A tryptophan followed by two prolines stands out in one loop of the target, a ChsH2 C-terminal OB-fold domain-containing protein from Actinomycetes. The binder is a nanobody, numbered sequentially along its chain. All structures and binding effects described here are predicted by computation, and none has been measured.

Target sequence: MNSYPTVQRDDSSAAFYDAASRGELQLKADGSGGVWPPQASLDPGDPDVTLQPVIASGGGTLMSWSVVHQAPHPLLAGAVPYVSAVVELSEGPWLFVRLYGDVEQCAVGAKVHVRFDSTGSQDQPGEVVPVFELGAG

Starting nanobody: EVQLVESGGGLVQAGGSLRLSCAASGSLSSALMMRWYRQAPGKQRELVASIMRDGNPGYVDSVKGRFTISRDNAENTLYLQMNSLKPEDTAVYYCWDARDYSGSKSYWGQGTQVTVSS

Predicted complex (target, then binder):
């Protein structure tokens, strides 16, 4: 399994990474049945309304993927080859994520499920991040 | 460059019905989320109903049981069936859709007038 780069939070992402440390994928809800990605804070159709946190089921389907063979940054040189993917969560939002599993089993509509990986090292730990695996979980 | 065009508004007596349509043009993709909003004279624009790509609808309490939202994903068209109309439903009705979840690709229609006479 190729390494994931160390991740550090900022103020706007703190709640997301707190949830990830508990094994929870936090999304946002608008109260009319819509579910929004983690970084959303305001309802763009009604910007005076603050979106509220909600925990995703963790399931989804694969929409697209790309095998990355050439590291876009020297820190990722040990990570290649890796799979970047777009997944559609069962709640609706699409996420851009790292995907694990047998790449020959990638197909549009394949089931995927969230997994939570530690980043960093024992000496300098990073955040826990959500990644996805092929399979129903 | 998505354009949303509402139609079906008009004048109707209380207790009557209207069916609004909203068609997207200039786009080959389905909207991820579509909504109807309305704005009465002198009031803030308010949500009426929403529908997700999978057809899951939501309504505000004042219209539940009277209004039905639906969408045709193949034609990227949104509908609002409005029954048992009341004078309080008088407003300009706006279609809204989101093409991404950041809100940076969300679009408004120009509105269609609905007038309910007593």
């Amino acid at each position: 399994m190729n390494s994931y780069p160390t991740v550090q939070r900022d103020d706007s992402s703190a709640a997301f990474y707190d949830a990830a440390s508990r094994g929870e994928l936090q999304l946002k809800a608008d109260g009319s049945g819509g579910v929004w990605p983690p970084q959303a804070s305001l309802d763009p159709g009604d910007p005076d309304v603050t979106l509220q946190p909600v925990i995703a089921s963790g399931g989804g389907t694969l929409m697209s993927w790309s095998v990355v063979h050439q590291a876009p940054h020297p820190l990722l040189a040990g990570a290649v080859p890796y799979v970047s993917a777009v997944v559609e969560l069962s709640e609706g939002p699409w996420l851009f994520v790292r995907l694990y599993g047998d790449v020959e089993q990638c197909a549009v509509g394949a089931k995927v499920h969230v997994r939570f990986d530690s980043t960093g090292s024992q000496d300098q730990p990073g955040e826990v991040v959500p990644v996805f695996e092929l399979g129903a979980g | 460059e998505v354009q949303l065009v509402e139609s079906g508004g008009g004048l109707v007596q209380a207790g009557g019905s209207l069916r609004l349509s909203c068609a997207a043009s200039g786009s080959l993709s389905s909207a991820l989320m579509m909504r109807w909003y309305r704005q009465a004279p002198g009031k803030q624009r308010e949500l009426v109903a929403s529908i997700m790509r999978d057809g899951n609808p939501g309504y505000v309490d004042s219209v539940k049981g009277r209004f039905t939202i639906s969408r045709d994903n193949a034609e990227n068209t949104l509908y609002l069936q409005m029954n048992s109309l009341k004078p309080e439903d008088t407003a300009v009705y706006y279609c809204w859709d989101a093409r991404d979840y950041s809100g940076s690709k969300s679009y408004w229609g120009q509105g269609t007038q609905v007038t309910v006479s007593s």

Each round makes substitutions in the binder and compares the result with the reference, the best design so far. The starting design is the first reference and has no reliably predicted binding pose.

Round 1 changes Trp96 to Ser in CDR3, where no contacts can yet be assigned. The variant is inferior by the score. It also lacks a dependable pose, so the cost of losing the large ring has no visible explanation.

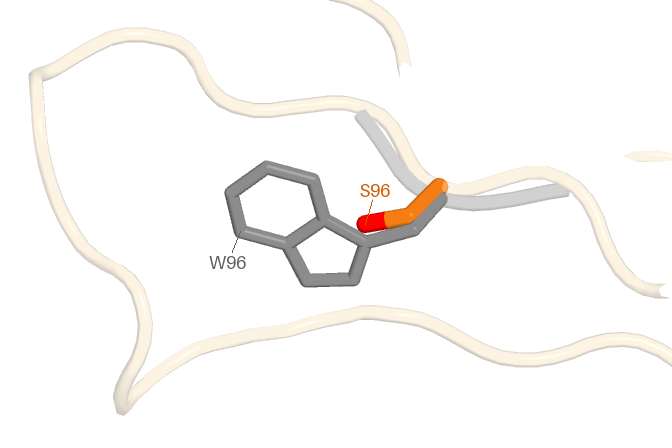
Trp96 to Ser, with the old side chain gray and the new one orange; target residues, blue in the close-ups, are too distant to appear here. In every panel, a dashed line is a polar contact in that particular model; a bond that most other predictions lack is treated as absent in the text.

Round 2 combines Trp96 to Leu with Gly103 to Tyr, both in CDR3 and without known partners. The predicted effect is negative. Placement remains uncertain, and either substitution could be responsible.

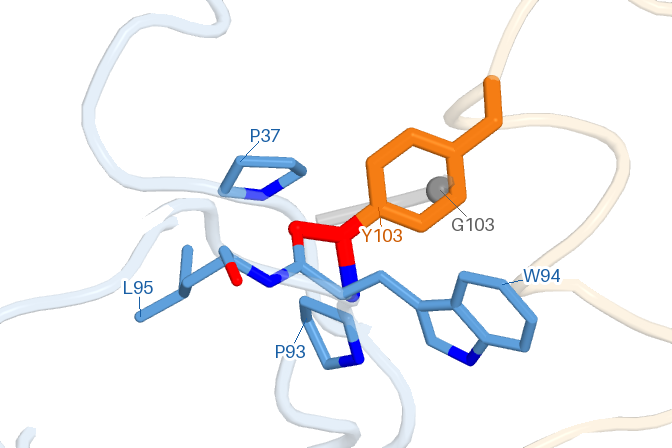
Gly103 to Tyr, with target Pro37, Pro93, Trp94 and Leu95.

Round 3 changes Ser50 to Gly, removing a small CDR2 side chain with no assigned contacts. This is expected to hurt binding, although the still unsettled pose offers no reason why.

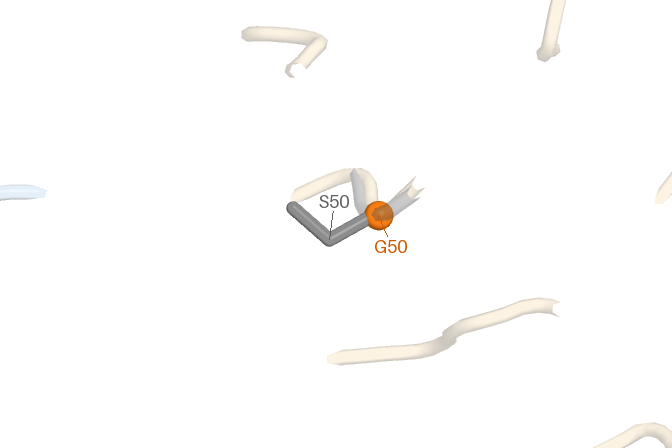
Ser50 to Gly, with no target residue close enough to draw.

Round 4 tests Trp96 to Lys, exchanging the ring for a flexible, positively charged chain. The substitution is predicted to diminish binding, and no trustworthy pose emerges.

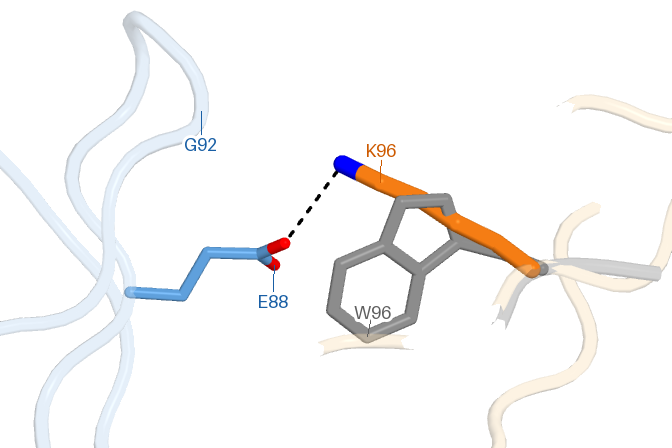
Trp96 to Lys, with target Glu88 and Gly92.

Round 5 pairs Trp96 to Val with Tyr101 to Leu, making two CDR3 aromatics of unknown role aliphatic. By the score, the pair is inferior. The binder is still not reliably placed, and the two effects cannot be separated.

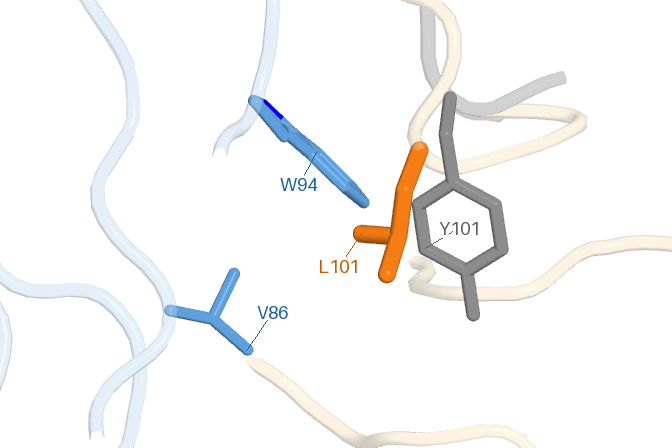
Tyr101 to Leu, with target Val86 and Trp94.

Round 6 makes Ser50 to Tyr and Trp96 to Asn, adding a ring in CDR2 and removing one from CDR3. The predicted effect is negative, again without a credible pose. Every variant lacking Trp96 has fallen behind, which suggests that its large ring is useful.

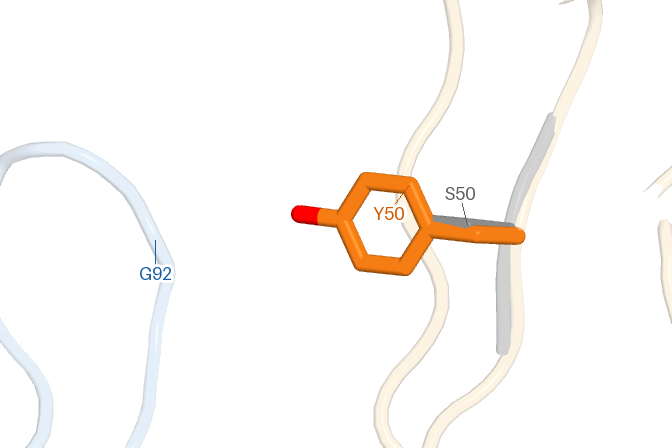
Ser50 to Tyr, with target Gly92.

Round 7 changes Asp54 to Leu in CDR2, another position without established contacts. The modelled interface improves greatly, and this variant becomes the reference. A credible pose appears, with Leu54 resting against the target's strand residue Glu88. Aspartate would probably be repelled by that carboxylate, whereas leucine is uncharged and can pack along the glutamate's carbon chain.

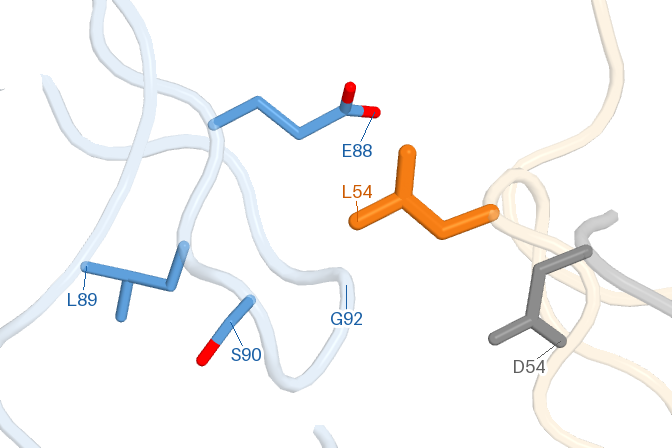
Asp54 to Leu, with target Glu88, Leu89, Ser90 and Gly92.

Round 8 combines Gly58 to Phe in CDR2 with Tyr101 to Trp in CDR3. The glycine grazes the target's Ser32 and Gly33, and the tyrosine lies against its Trp36 and Pro37. The pair is predicted to boost binding and is carried forward. Phe58 packs on the residues that glycine only grazed, while Trp101 keeps the tyrosine's partners and adds the target's Gly92 and Pro93. The binder's Met52 loses target Gly92. The larger rings plausibly cover more surface, though neither can be credited alone.

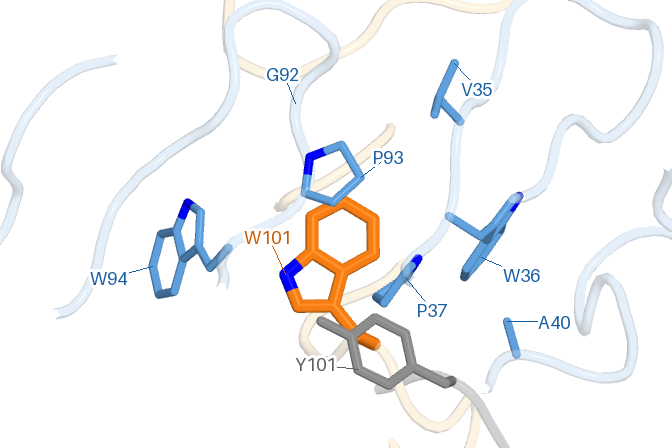
Tyr101 to Trp, with target Trp36, Pro37, Gly92, Pro93 and neighboring residues.

Round 9 makes Arg35 to Ile in CDR1 and Asn56 to Arg in CDR2. Arg35 forms salt bridges with the target's Asp30 and Asp43, while Asn56 only brushes its Ser90. The variant is far inferior by the score, and the pose is no longer dependable. Leaving the aspartates without their positive partner is a likely cause, although Arg56 may contribute.

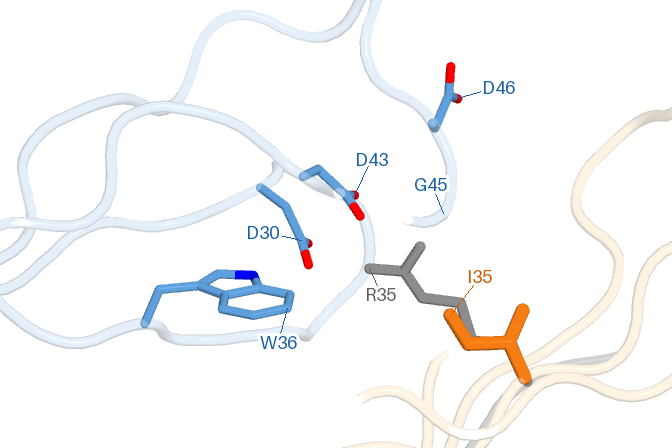
Arg35 to Ile, with target Asp30, Trp36, Asp43, Gly45 and Asp46.

Round 10 tests Ser50 to Tyr with Phe58 to Tyr. Ser50 lightly touches the target's Ser32, and Phe58 sits against its Ser32 and Gly33. The predicted effect is strongly negative, and the binder loses its defined placement. Two tyrosines may crowd this turn of the target, but their individual roles are unresolved.

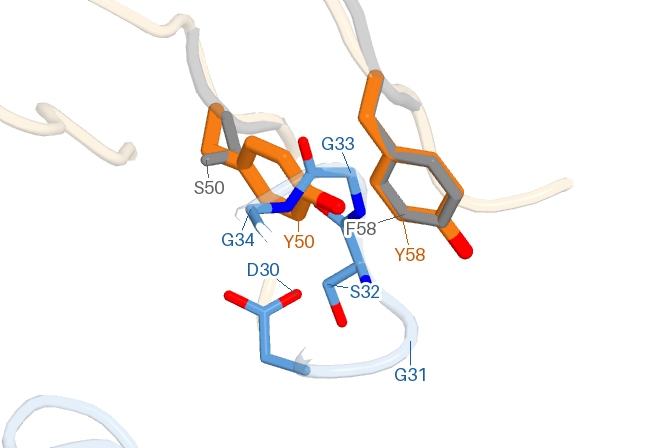
Ser50 to Tyr and Phe58 to Tyr, with the target stretch from Asp30 to Gly34.

Round 11 changes Ser50 to Arg, lengthening the side chain that skims the target's Ser32. The modelled interface deteriorates. Arg50 gains a hydrogen bond to the backbone of target Ser32 and packs on Gly34, but the binder's Phe58 loses target Gly33. The new contacts apparently do not repay the disturbance. Since glycine also trailed earlier, serine may be about the size this position suits.

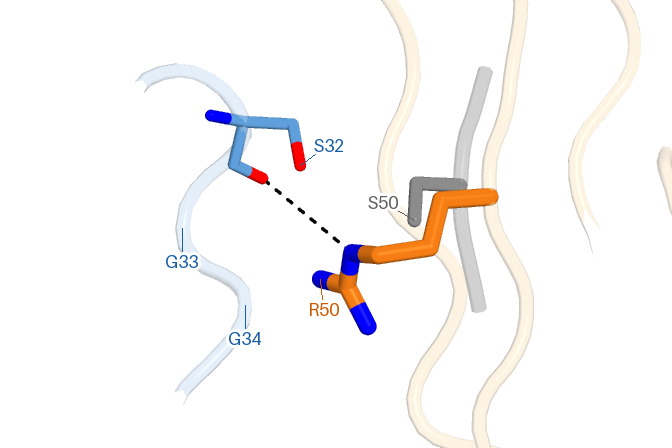
Ser50 to Arg, with target Ser32, Gly33 and Gly34.

Round 12 combines Asp100 to Gly with Ser106 to His in CDR3, where the old residues make only glancing contact with the target's Trp36 and Pro44, respectively. The pair is expected to help binding and enters the reference. His106 packs on Pro44, while Gly100 has no persistent partner. The binder's Arg53, Ala98 and Trp101 gain target Trp94, Trp36 and Val86, respectively, while its Leu32, Phe58 and Trp101 lose target Trp94, Gly33 and Trp36. A ring against proline and one less negative charge near an acidic surface could both contribute.

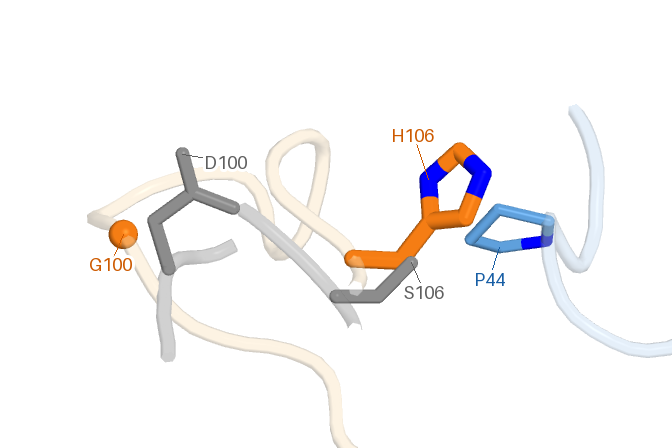
Ser106 to His and Asp100 to Gly, with target Pro44.

Round 13 makes Leu54 to Ile and Ser102 to Pro. The leucine rests on the target's Glu88 and Ser90, and the CDR3 serine on its Gln39. Predicted binding is essentially unchanged, and the reference stays. Ile54 shifts to target Glu91 and Gly92, while Pro102 holds no lasting contact. The binder's Leu32 gains target Trp36, and its Trp101 loses target Leu95. Position 54 seems to accept either aliphatic side chain, unless the two substitutions offset each other.

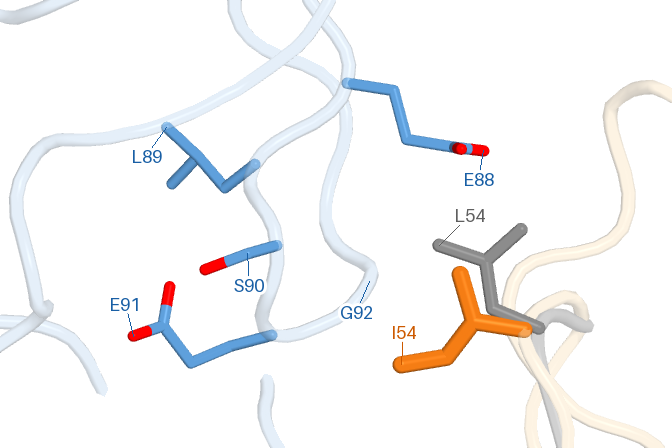
Leu54 to Ile, with the target stretch from Glu88 to Gly92.

Round 14 changes Gly103 to Ser, at a residue just within reach of the target's Trp36 and Pro44. The substitution is predicted to diminish binding. Ser103 finds no stable partner, and the binder's Trp101 trades target Val86 and Trp94 for Pro37. Its Met52 moves from target Val35 to Gly92, and its Phe58 regains target Gly33. Glycine may permit a CDR3 shape that holds Trp101 against the target's hydrophobic strand residues.

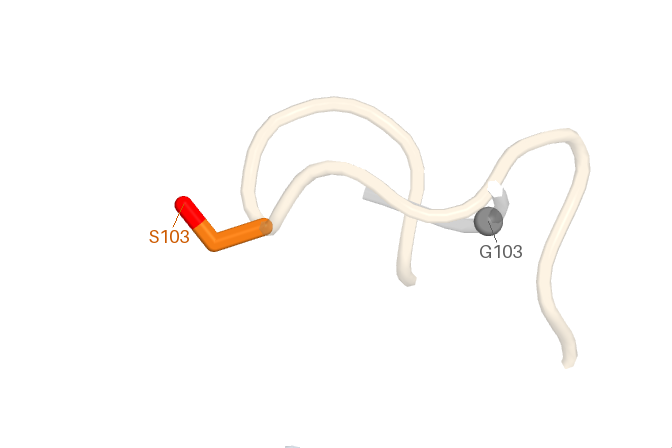
Gly103 to Ser, with no target residue close enough to draw.

Round 15 tests Met33 to Glu in CDR1, where methionine packs on the target's Gly34 and Trp36. The modelled interface deteriorates sharply, leaving no reliable pose. Glutamate probably both spoils a nonpolar contact and brings negative charge toward the target's Asp30.

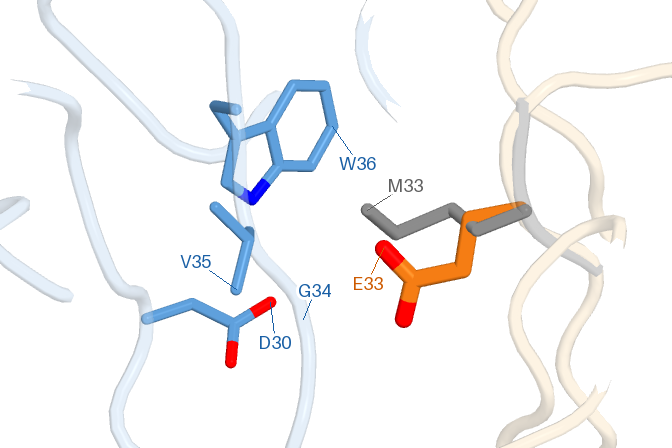
Met33 to Glu, with target Asp30, Gly34, Val35 and Trp36.

Round 16 pairs Arg35 to Gln with Ser102 to Gly. Arg35 now makes salt bridges with the target's Asp30, Asp43 and Asp46, and Ser102 contacts its Gln39. The pair is expected to hurt binding severely, and the pose becomes uncertain. Position 102 tolerated proline in round 13, so suspicion falls mainly on the lost arginine: neutral glutamine, like isoleucine, cannot balance the aspartates.

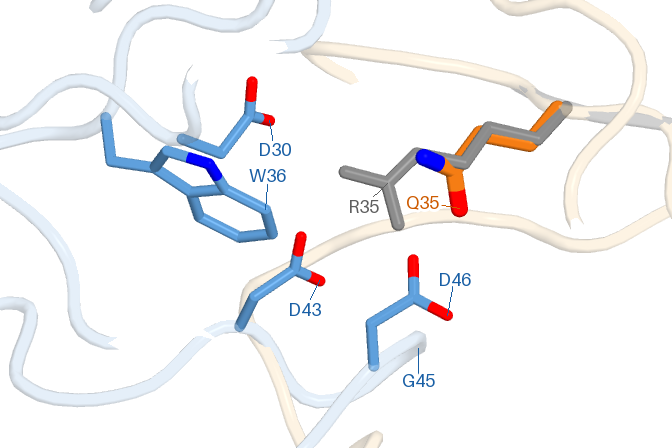
Arg35 to Gln, with target Asp30, Trp36, Asp43, Gly45 and Asp46.

Round 17 makes Ser102 to Asn and Gly103 to Pro, replacing the contact with the target's Gln39 and the faint ones with its Trp36 and Pro44. The result is inferior by the score. Asn102 has no consistent partner, while Pro103 and the binder's Leu32 pack on target Trp36. The binder's Arg53 loses target Trp94, and its Trp101 loses target Val86 and Leu95. As in round 14, replacing glycine may reshape the loop, though Asn102 could share the blame.

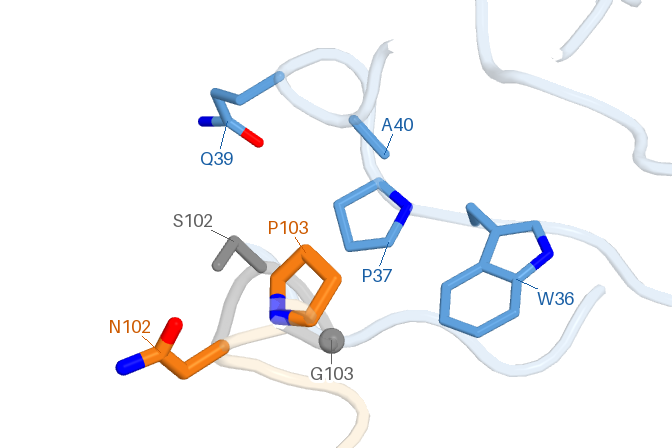
Gly103 to Pro and Ser102 to Asn, with target Trp36, Pro37, Gln39 and Ala40.

The best design overall comes from round 12 and carries Asp54 to Leu, Gly58 to Phe, Asp100 to Gly, Tyr101 to Trp and Ser106 to His. It is far superior to the start by the score, and its interface is predicted with confidence.

Final nanobody: EVQLVESGGGLVQAGGSLRLSCAASGSLSSALMMRWYRQAPGKQRELVASIMRLGNPFYVDSVKGRFTISRDNAENTLYLQMNSLKPEDTAVYYCWDARGWSGSKHYWGQGTQVTVSS

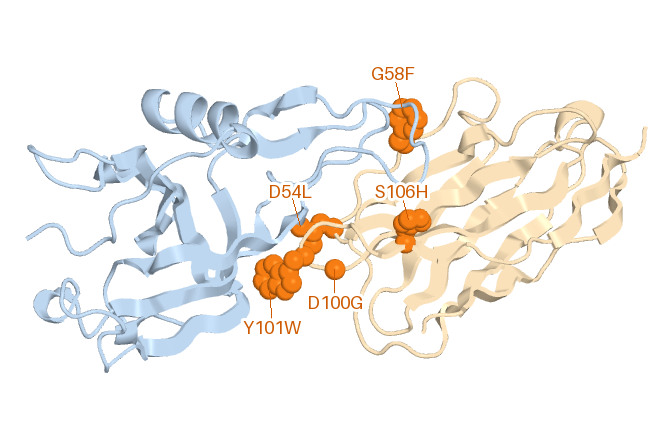
The final complex, with the target pale blue, the binder pale orange and side chains that differ from the start as orange spheres.

Against this target, the predictions favor a positive charge surrounded by nonpolar packing. The binder's Arg35 pairs with target Asp30, Asp43 and Asp46, supported by framework Tyr37, which hydrogen-bonds to target Asp46 and the Gly45 backbone. The target's Trp36 is covered by binder Met33, Ala98 and Trp96, and its Pro44 by the rings of binder Trp96 and His106. Its strand residues Val86, Trp94 and Leu95 suit a large aromatic such as binder Trp101. Near target Glu88, the models favor an aliphatic residue at binder position 54, beside the salt bridge from Arg53. The target turn around Ser32 accommodates binder Phe58 together with the small Ser50. The predictions disfavor acidic residues at binder positions 33 and 54, a neutral residue at 35, bulk at 50, and replacement of Trp96 or Gly103.